A nanobody against a Chlamydomonadales CHCH domain-containing protein

The target, a CHCH domain-containing protein from Chlamydomonadales, or possibly one domain of it: MTSNVRVPYSHELYAMSRHIVFRAEKEHKAAVECKGKHDWPEDCKPESEALVRATNKLYKEIMEKSPNEFKEYAQCLDWYGLRFSRCRDKQAAFEKAFPIVDSKK

The starting nanobody: QWQLVESGGGLVQAGGSLRLSCTASGFTGTPDLYGWYRQTAGNEREWVAFILSSGFTGYADSVKGRFTISRDNAKNTVYLQMNSLKPEDTAVYYCAAVNFESPGSPETLDYWGQGTPVTVSS

Structure prediction before any mutation:
Amino acid sequence: MTSNVRVPYSHELYAMSRHIVFRAEKEHKAAVECKGKHDWPEDCKPESEALVRATNKLYKEIMEKSPNEFKEYAQCLDWYGLRFSRCRDKQAAFEKAFPIVDSKK
Amino acid sequence: QWQLVESGGGLVQAGGSLRLSCTASGFTGTPDLYGWYRQTAGNEREWVAFILSSGFTGYADSVKGRFTISRDNAKNTVYLQMNSLKPEDTAVYYCAAVNFESPGSPETLDYWGQGTPVTVSS
Repeated sequence: MTSNVRVPYSHELYAMSRHIVFRAEKEHKAAVECKGKHDWPEDCKPESEALVRATNKLYKEIMEKSPNEFKEYAQCLDWYGLRFSRCRDKQAAFEKAFPIVDSKK
Repeated sequence: QWQLVESGGGLVQAGGSLRLSCTASGFTGTPDLYGWYRQTAGNEREWVAFILSSGFTGYADSVKGRFTISRDNAKNTVYLQMNSLKPEDTAVYYCAAVNFESPGSPETLDYWGQGTPVTVSS
């Protein structure tokens, strides 16, 4: 049994936020749609849990395929207070190493 | 035109609570991300919390456990519930929003409002 990576830090979740929206699009849209129809978090628990699972899978893939680029981008965001504009070179390197849209197969 | 209007700031005693609101207008859809930032005199704006349209959230260590961000997508509104307020929380609070639009477009935290001042007295 492979050990799971830890829960992402906030700045790591922020760094992969575009990947969540586009690569986990199905789960993301389902969660957004459910939350638009209901007032209580527990009403959308299945959709939220599916998105958490998809996000954790994506985080593992990022850490396997592009750990250095992701780490550098996430650390840049942490240093500059989550400001995208201060980290464009690191963002470009990360998104080249792990594209926003899966180009494949 | 994109506009963000913050409200709910004011003067409160330490240990008290405030609820900030920020309503986005001029959007044709729902922002993918809202953020709350704050600024004290002489300092750069620092991030406080963010929320994705899906409900994922993040908090700065200095506010974790005391502040809660939430959003109402139907109203294009983001909230910041601030509990157990400390004098160090005194700042002007700004909301920001971004729509990721497409995979190829770089993002900025655009559409800053005028800010809402919060003063926490000891």

The site was mostly helical. The binder's CDR2 laid Phe50 against target Leu13 and Tyr14, and Phe56 against target Leu13, Leu51, Val52 and Thr55. In CDR3, Phe100 rested on target Ser17, Arg18, Val21, Phe22 and Phe84, while the loop's backbone hydrogen-bonded to that same arginine.

Residues are numbered sequentially along each chain, not by an antibody scheme. All structures and outcomes were computed rather than measured, so effects on binding are at best plausible estimates.

1. Tyr59Phe/Phe100Leu ranked far worse than the starting design. Leu100 still met target Ser17, Arg18 and Val21 but no longer reached Phe22 or Phe84, and binder Glu107 lost contacts too. Position 59 only grazed target Ser10 with either side chain, so the lost aromatic packing at 100 was the likelier cause.

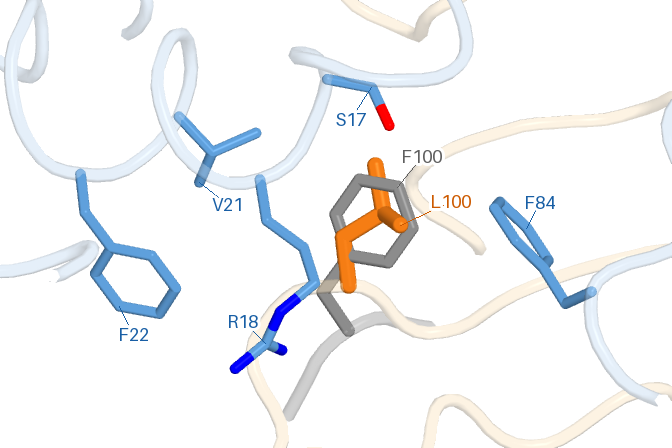
Phe100Leu beside target Arg18, Phe22 and Phe84, with the old side chain gray, the new one orange and target residues blue. The close-ups each come from a single predicted structure, whose polar contacts are dashed; the text follows the consensus of the predictions, so the two can differ.

2. Ser53Leu/Phe56Leu/Thr57Ala/Ser102Gly came out level with the start and was not kept. Position 53 traded a hydrogen bond to target His28 for packing against Val32, while Leu56 settled on target Ile20 and Leu51. Gly102 preserved the bond to target Arg18, which ran through the backbone and needed no side chain. Gains and losses may have cancelled.

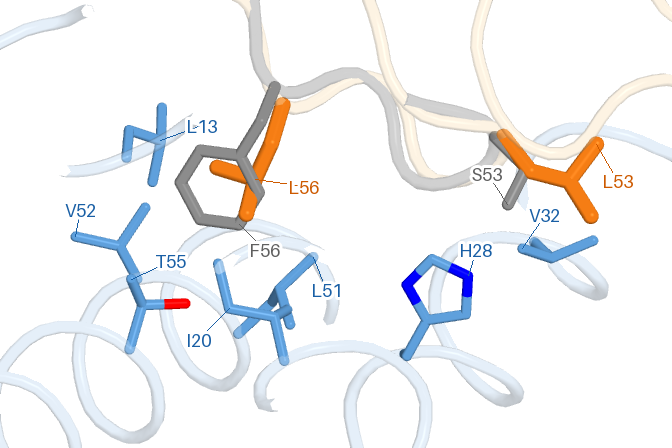
Phe56Leu and Ser53Leu with target Ile20, His28, Val32 and Leu51.

3. Phe56Tyr/Pro103Ile/Thr108Asp fell far behind the start in the prediction. The candidate could not be placed reliably, leaving its contacts unknown. It added a hydroxyl where Phe56 had faced largely nonpolar residues, removed a proline that had lain against target Phe22, Ile100 and Val101, and introduced a charge. Any of these might have been responsible.

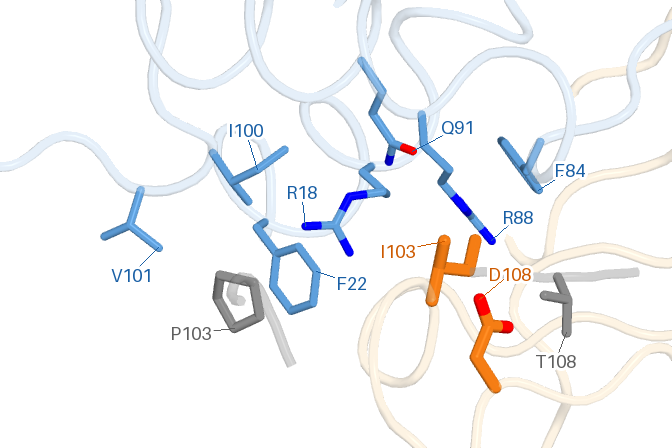
Pro103Ile and Thr108Asp overlaid on the earlier pose, near target Phe22, Phe84 and Arg88.

4. Leu33Ile/Phe56Leu ranked better than the start and became the working design. Ile33 kept the contact with target Tyr14 and added Phe84. Leu56 held target Leu13 and Leu51, exchanging Val52 and Thr55 for Ile20. Binder Tyr37 and Pro106 gained hydrogen bonds, although Glu107 lost contacts. Both swaps conserved hydrophobic character, which suggested a gain from shape, but neither was tested alone.

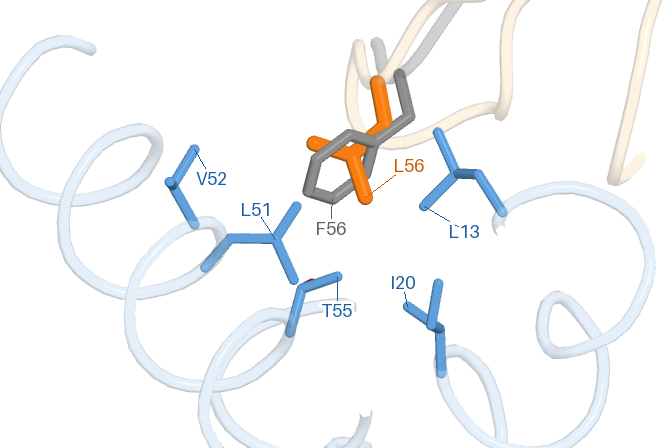
Phe56Leu among target Leu13, Ile20, Leu51, Val52 and Thr55.

5. With Ser53Asp/Leu56His, the candidate ranked far worse than the working design. No dependable pose emerged. Ser53 had hydrogen-bonded to target His28, and Leu56 had sat among aliphatic side chains, which would probably offer a polar histidine little in return for the water it shed.

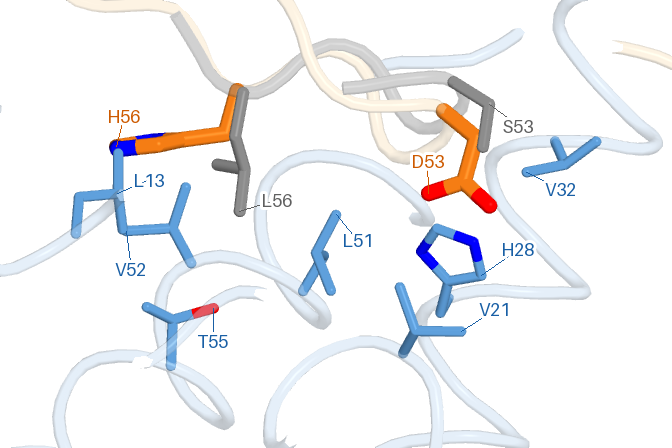
Leu56His and Ser53Asp overlaid on the earlier pose, near target Leu13, His28 and Leu51.

6. Ser54Gly/Thr108Ile/Asp110Glu came out ahead in the prediction, and all three swaps were carried forward. Thr108 had touched target Phe84 and hydrogen-bonded to Arg88. Ile108 covered both Arg18 and Phe84 of the target, bonding to Arg88 through its own backbone. Glu110, one methylene longer than aspartate, reached the backbone of target Phe84 and Ser85 and lay against the Phe84 ring. These gains apparently outweighed the losses, including the bond from position 54 to target His28.

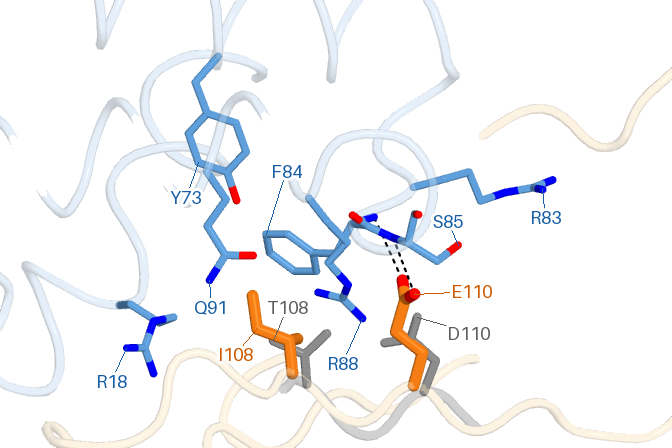
Thr108Ile and Asp110Glu with target Arg18, Phe84, Ser85 and Arg88.

7. Thr57Ala/Ser105Thr left the ranking essentially unchanged and was not adopted. Position 57 only brushed target Leu13 either way, and position 105 kept its backbone bond to target Arg18. Added contacts from binder Pro103 and Glu110 brought no evident benefit.

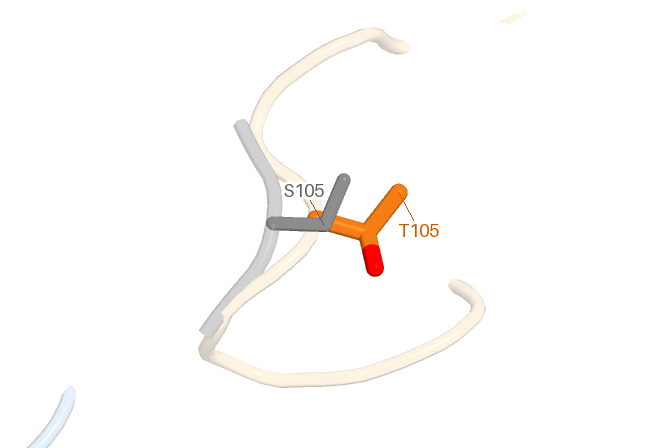
The binder's Ser105Thr swap, with no target residue near enough to draw.

8. Phe100Glu/Ser102Phe/Pro103Phe ranked far worse than the working design and gave no trustworthy pose. A carboxylate replaced the ring that had spanned target Val21, Phe22 and Phe84, plausibly a poor exchange even with Arg18 nearby. The new phenylalanines may also have distorted the loop.

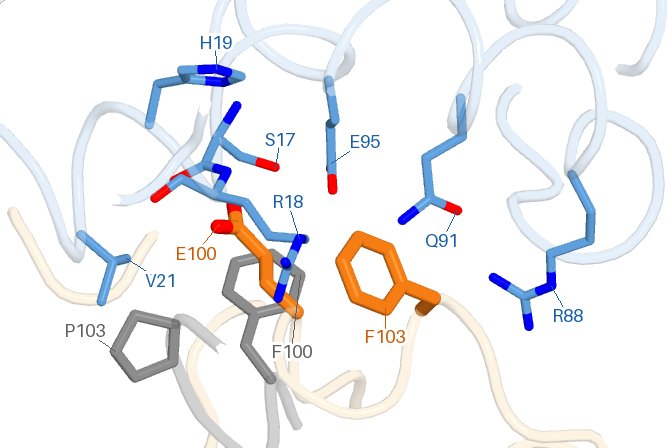
Phe100Glu and Pro103Phe overlaid on the earlier pose, near target Arg18, Val21 and Gln91.

9. Thr30Pro/Tyr34Met/Glu101Gly/Ser102Gly ranked better and became the new working design. The contacts did not explain why. Pro30 skimmed target Val32, Met34 had no lasting contact, and the glycines lay only lightly against target Arg18 and Phe22, with the backbone bond from position 102 gone. An effect on loop shape was possible.

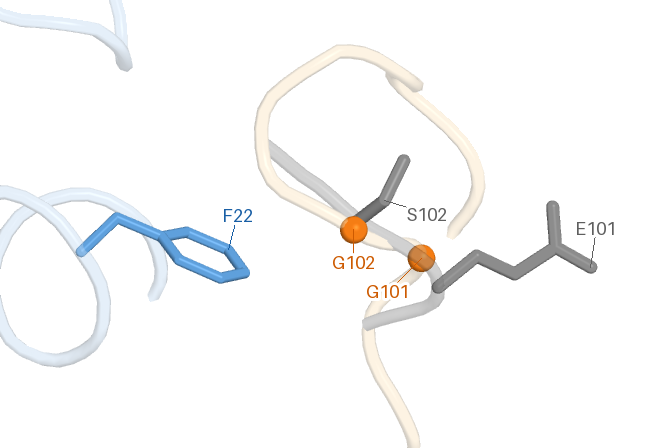
Ser102Gly and Glu101Gly near target Phe22.

10. Phe100Trp/Ile108Asp/Glu110Trp came out far behind in the prediction. Its placement was uncertain, but each replaced residue had lain against target Phe84. Bulky indoles and a new charge around that ring could have spoiled a closely fitted hydrophobic cluster.

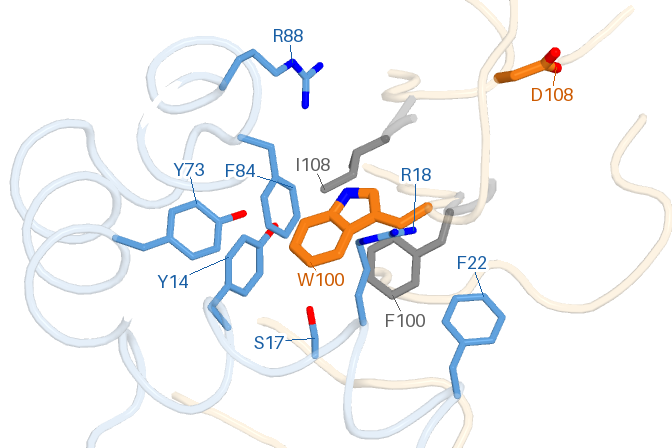
Phe100Trp and Ile108Asp overlaid on the earlier pose, near target Arg18, Phe22 and Phe84.

11. Gly54Ser/Thr57Ala/Ser105Thr ranked about even with the working design, which was retained. Ser54 regained its hydrogen bond to target His28 as binder Ser53 lost its own, so one partner replaced another. This tolerance suggested that candidate 6 had owed more to positions 108 and 110 than to Gly54.

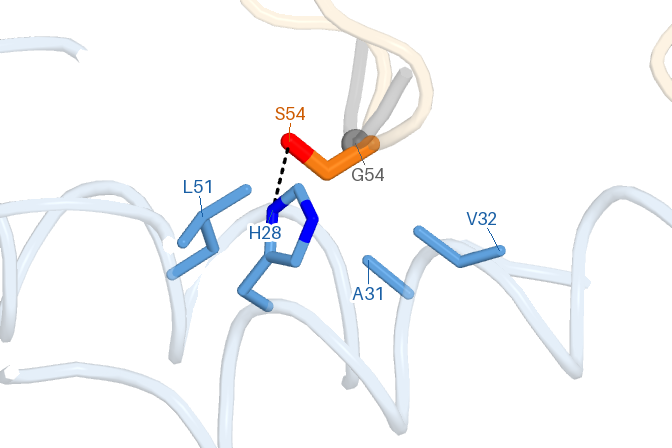
Gly54Ser with target His28, Ala31, Val32 and Leu51.

12. The prediction put Pro103Val/Ser105Glu/Ile108Asn/Glu110Tyr far behind. Positions 103 and 105 kept their contacts. Asn108 still touched target Phe84 but lost Arg18, Gln91 and the bond to Arg88. Tyr110 hydrogen-bonded to target Tyr14 in place of the backbone of Phe84 and Ser85. The losses pointed toward positions 108 and 110 without isolating either.

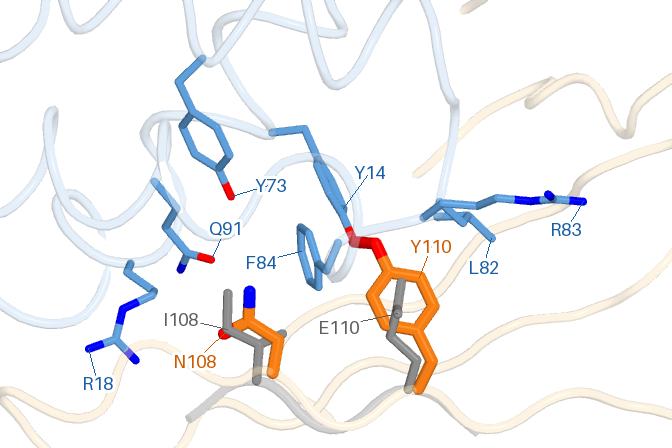
Ile108Asn and Glu110Tyr with target Tyr14, Arg18, Phe84 and Gln91.

13. Gly54Tyr/Phe100Asp/Pro103Asn ranked far worse. Of the target surface that Phe100 had covered, Asp100 retained only Phe22, and Asn103 lost the proline's contact with that ring. A new salt bridge from binder Glu107 to target Arg88 apparently could not make up for the missing nonpolar packing.

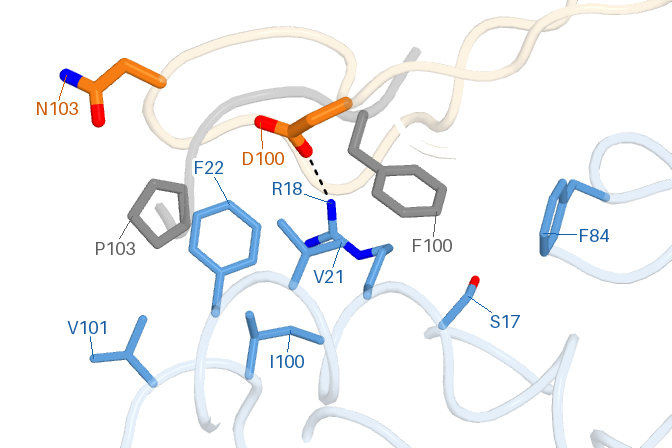
Phe100Asp and Pro103Asn with target Arg18, Val21, Phe22 and Phe84.

14. Phe50Ser/Gly54Tyr/Thr57Leu/Phe100His trailed the working design by a wide margin in the prediction. Ser50 hydrogen-bonded to target Tyr14 but gave up Ser10, Leu13 and Leu82. His100 bonded to target Ser17 but left Val21, Phe22 and Phe84. The new polar bonds seemed a poor substitute for broad hydrophobic coverage, even with Tyr54 now against target Ala31 and Val32.

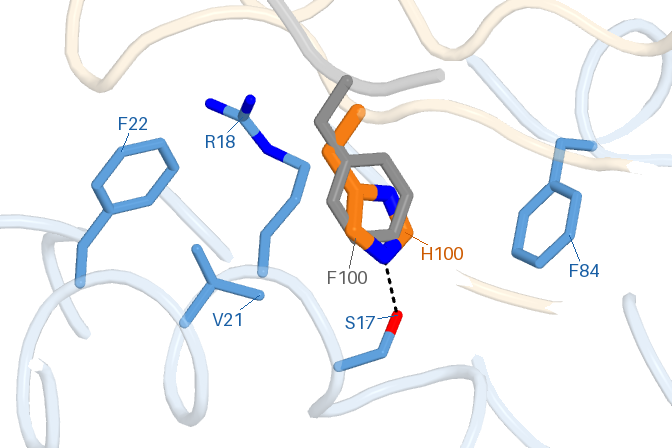
Phe100His with target Ser17, Arg18, Val21, Phe22 and Phe84.

15. Phe50Val/Pro106Tyr ranked worse. The smaller Val50 kept target Tyr14 and Leu82 but fell short of Ser10 and Leu13. Tyr106 added packing against target Ala92 and Glu95, while binder Phe100 slipped off target Phe22. Either loss could have contributed.

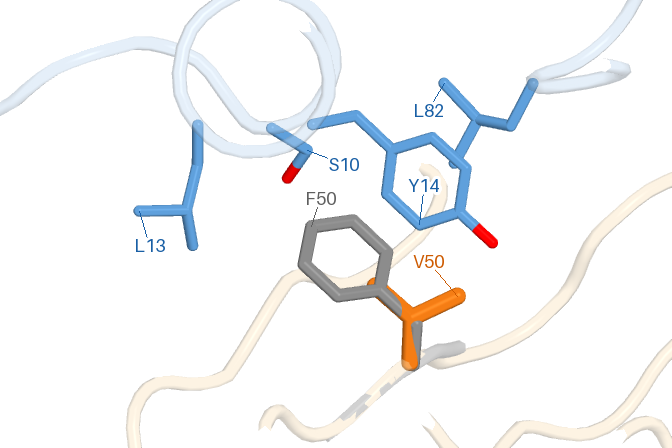
Phe50Val with target Ser10, Leu13, Tyr14 and Leu82.

16. For Leu52Arg/Ser105Asp, the ranking was far worse, and no reliable pose was found. Leu52 had lain just within reach of target Ser17 and Ile20, where a long, charged arginine might be hard to accommodate. Position 105 had bonded to target Arg18 through its backbone, but harm from the aspartate could not be excluded.

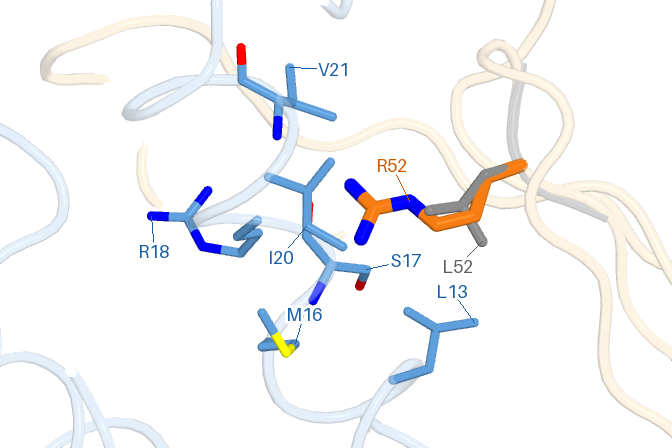
Leu52Arg overlaid on the earlier pose, near target Leu13, Ser17 and Ile20.

17. Gly101Pro/Ser105Thr made no appreciable difference to the ranking and was set aside. Pro101 lacked the glycine's faint contacts, Thr105 kept the backbone bond to target Arg18, and binder Gly102 gained one. Neither swapped side chain appeared to contribute much directly.

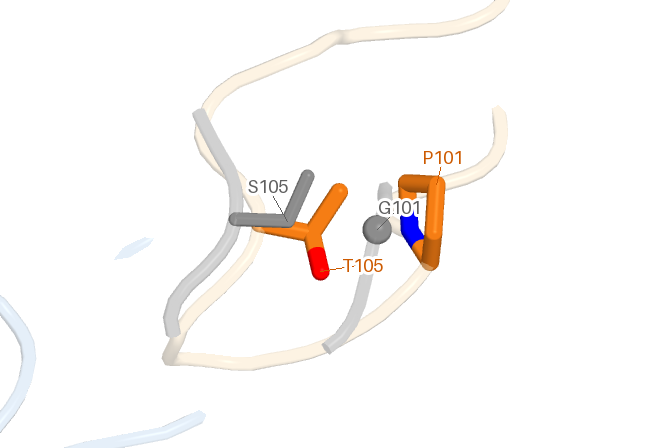
The binder's Ser105Thr and Gly101Pro swaps, with no target residue near enough to draw.

18. Ile33Gln/Gly58Gln/Phe100Trp came out far behind in the prediction and could not be positioned with confidence. Ile33 and Phe100 had both leaned on target Phe84, so a polar amide and a larger ring may have disrupted that cluster. Gln58 also added bulk where glycine had approached target Ser10.

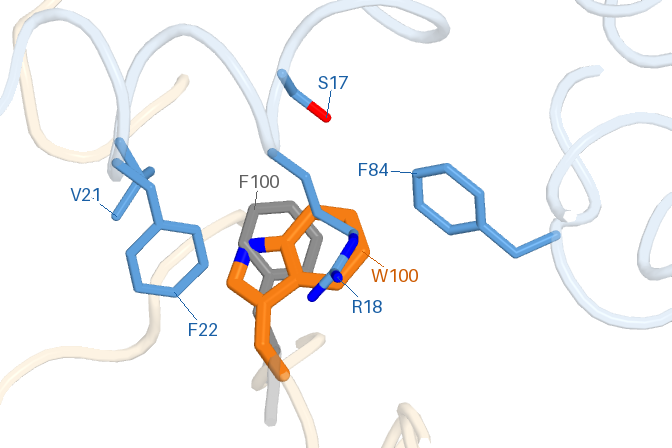
Phe100Trp overlaid on the earlier pose, near target Val21, Phe22 and Phe84.

Candidate 9 was the best design overall, ranking far better than the start, with a confidently predicted interface. It carried Thr30Pro/Leu33Ile/Tyr34Met/Ser54Gly/Phe56Leu/Glu101Gly/Ser102Gly/Thr108Ile/Asp110Glu.

Its sequence: QWQLVESGGGLVQAGGSLRLSCTASGFTGPPDIMGWYRQTAGNEREWVAFILSGGLTGYADSVKGRFTISRDNAKNTVYLQMNSLKPEDTAVYYCAAVNFGGPGSPEILEYWGQGTPVTVSS

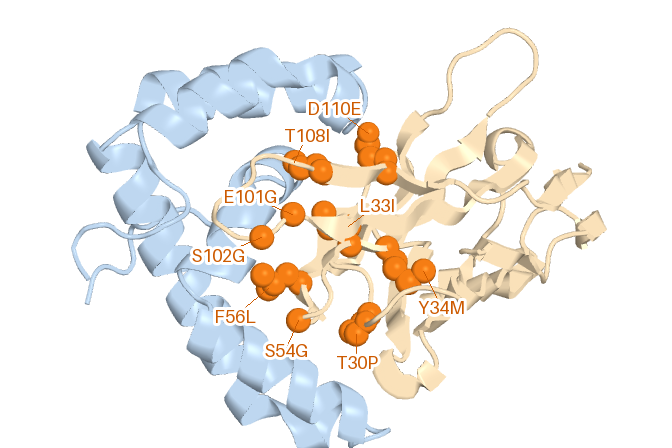
The final complex, with the target pale blue, the binder pale orange and side chains that differ from the start as orange spheres.

The predictions favored a binder that surrounded target Phe84 with fitted hydrophobic side chains: Ile33, Val98, Ile108 and Phe100, the last also spanning target Val21 and Phe22. Binder Glu110 supplied the reach to bond to the adjacent target backbone. Around target Leu13, they favored a phenyl ring at binder position 50 and a nonpolar leucine or phenylalanine at 56, with framework Trp47 covering target Leu82 nearby. Binder positions 54, 57, 101 and 105 tolerated modest swaps.

The changes to avoid were replacing Phe100, shrinking Phe50, and putting polar or charged groups at binder positions 33, 52, 56 or 108. Every candidate that replaced Pro103 also fell behind. These swaps always came with others, so individual blame remained an inference, but the predictions repeatedly preferred intact nonpolar packing to new hydrogen bonds or salt bridges gained at its expense.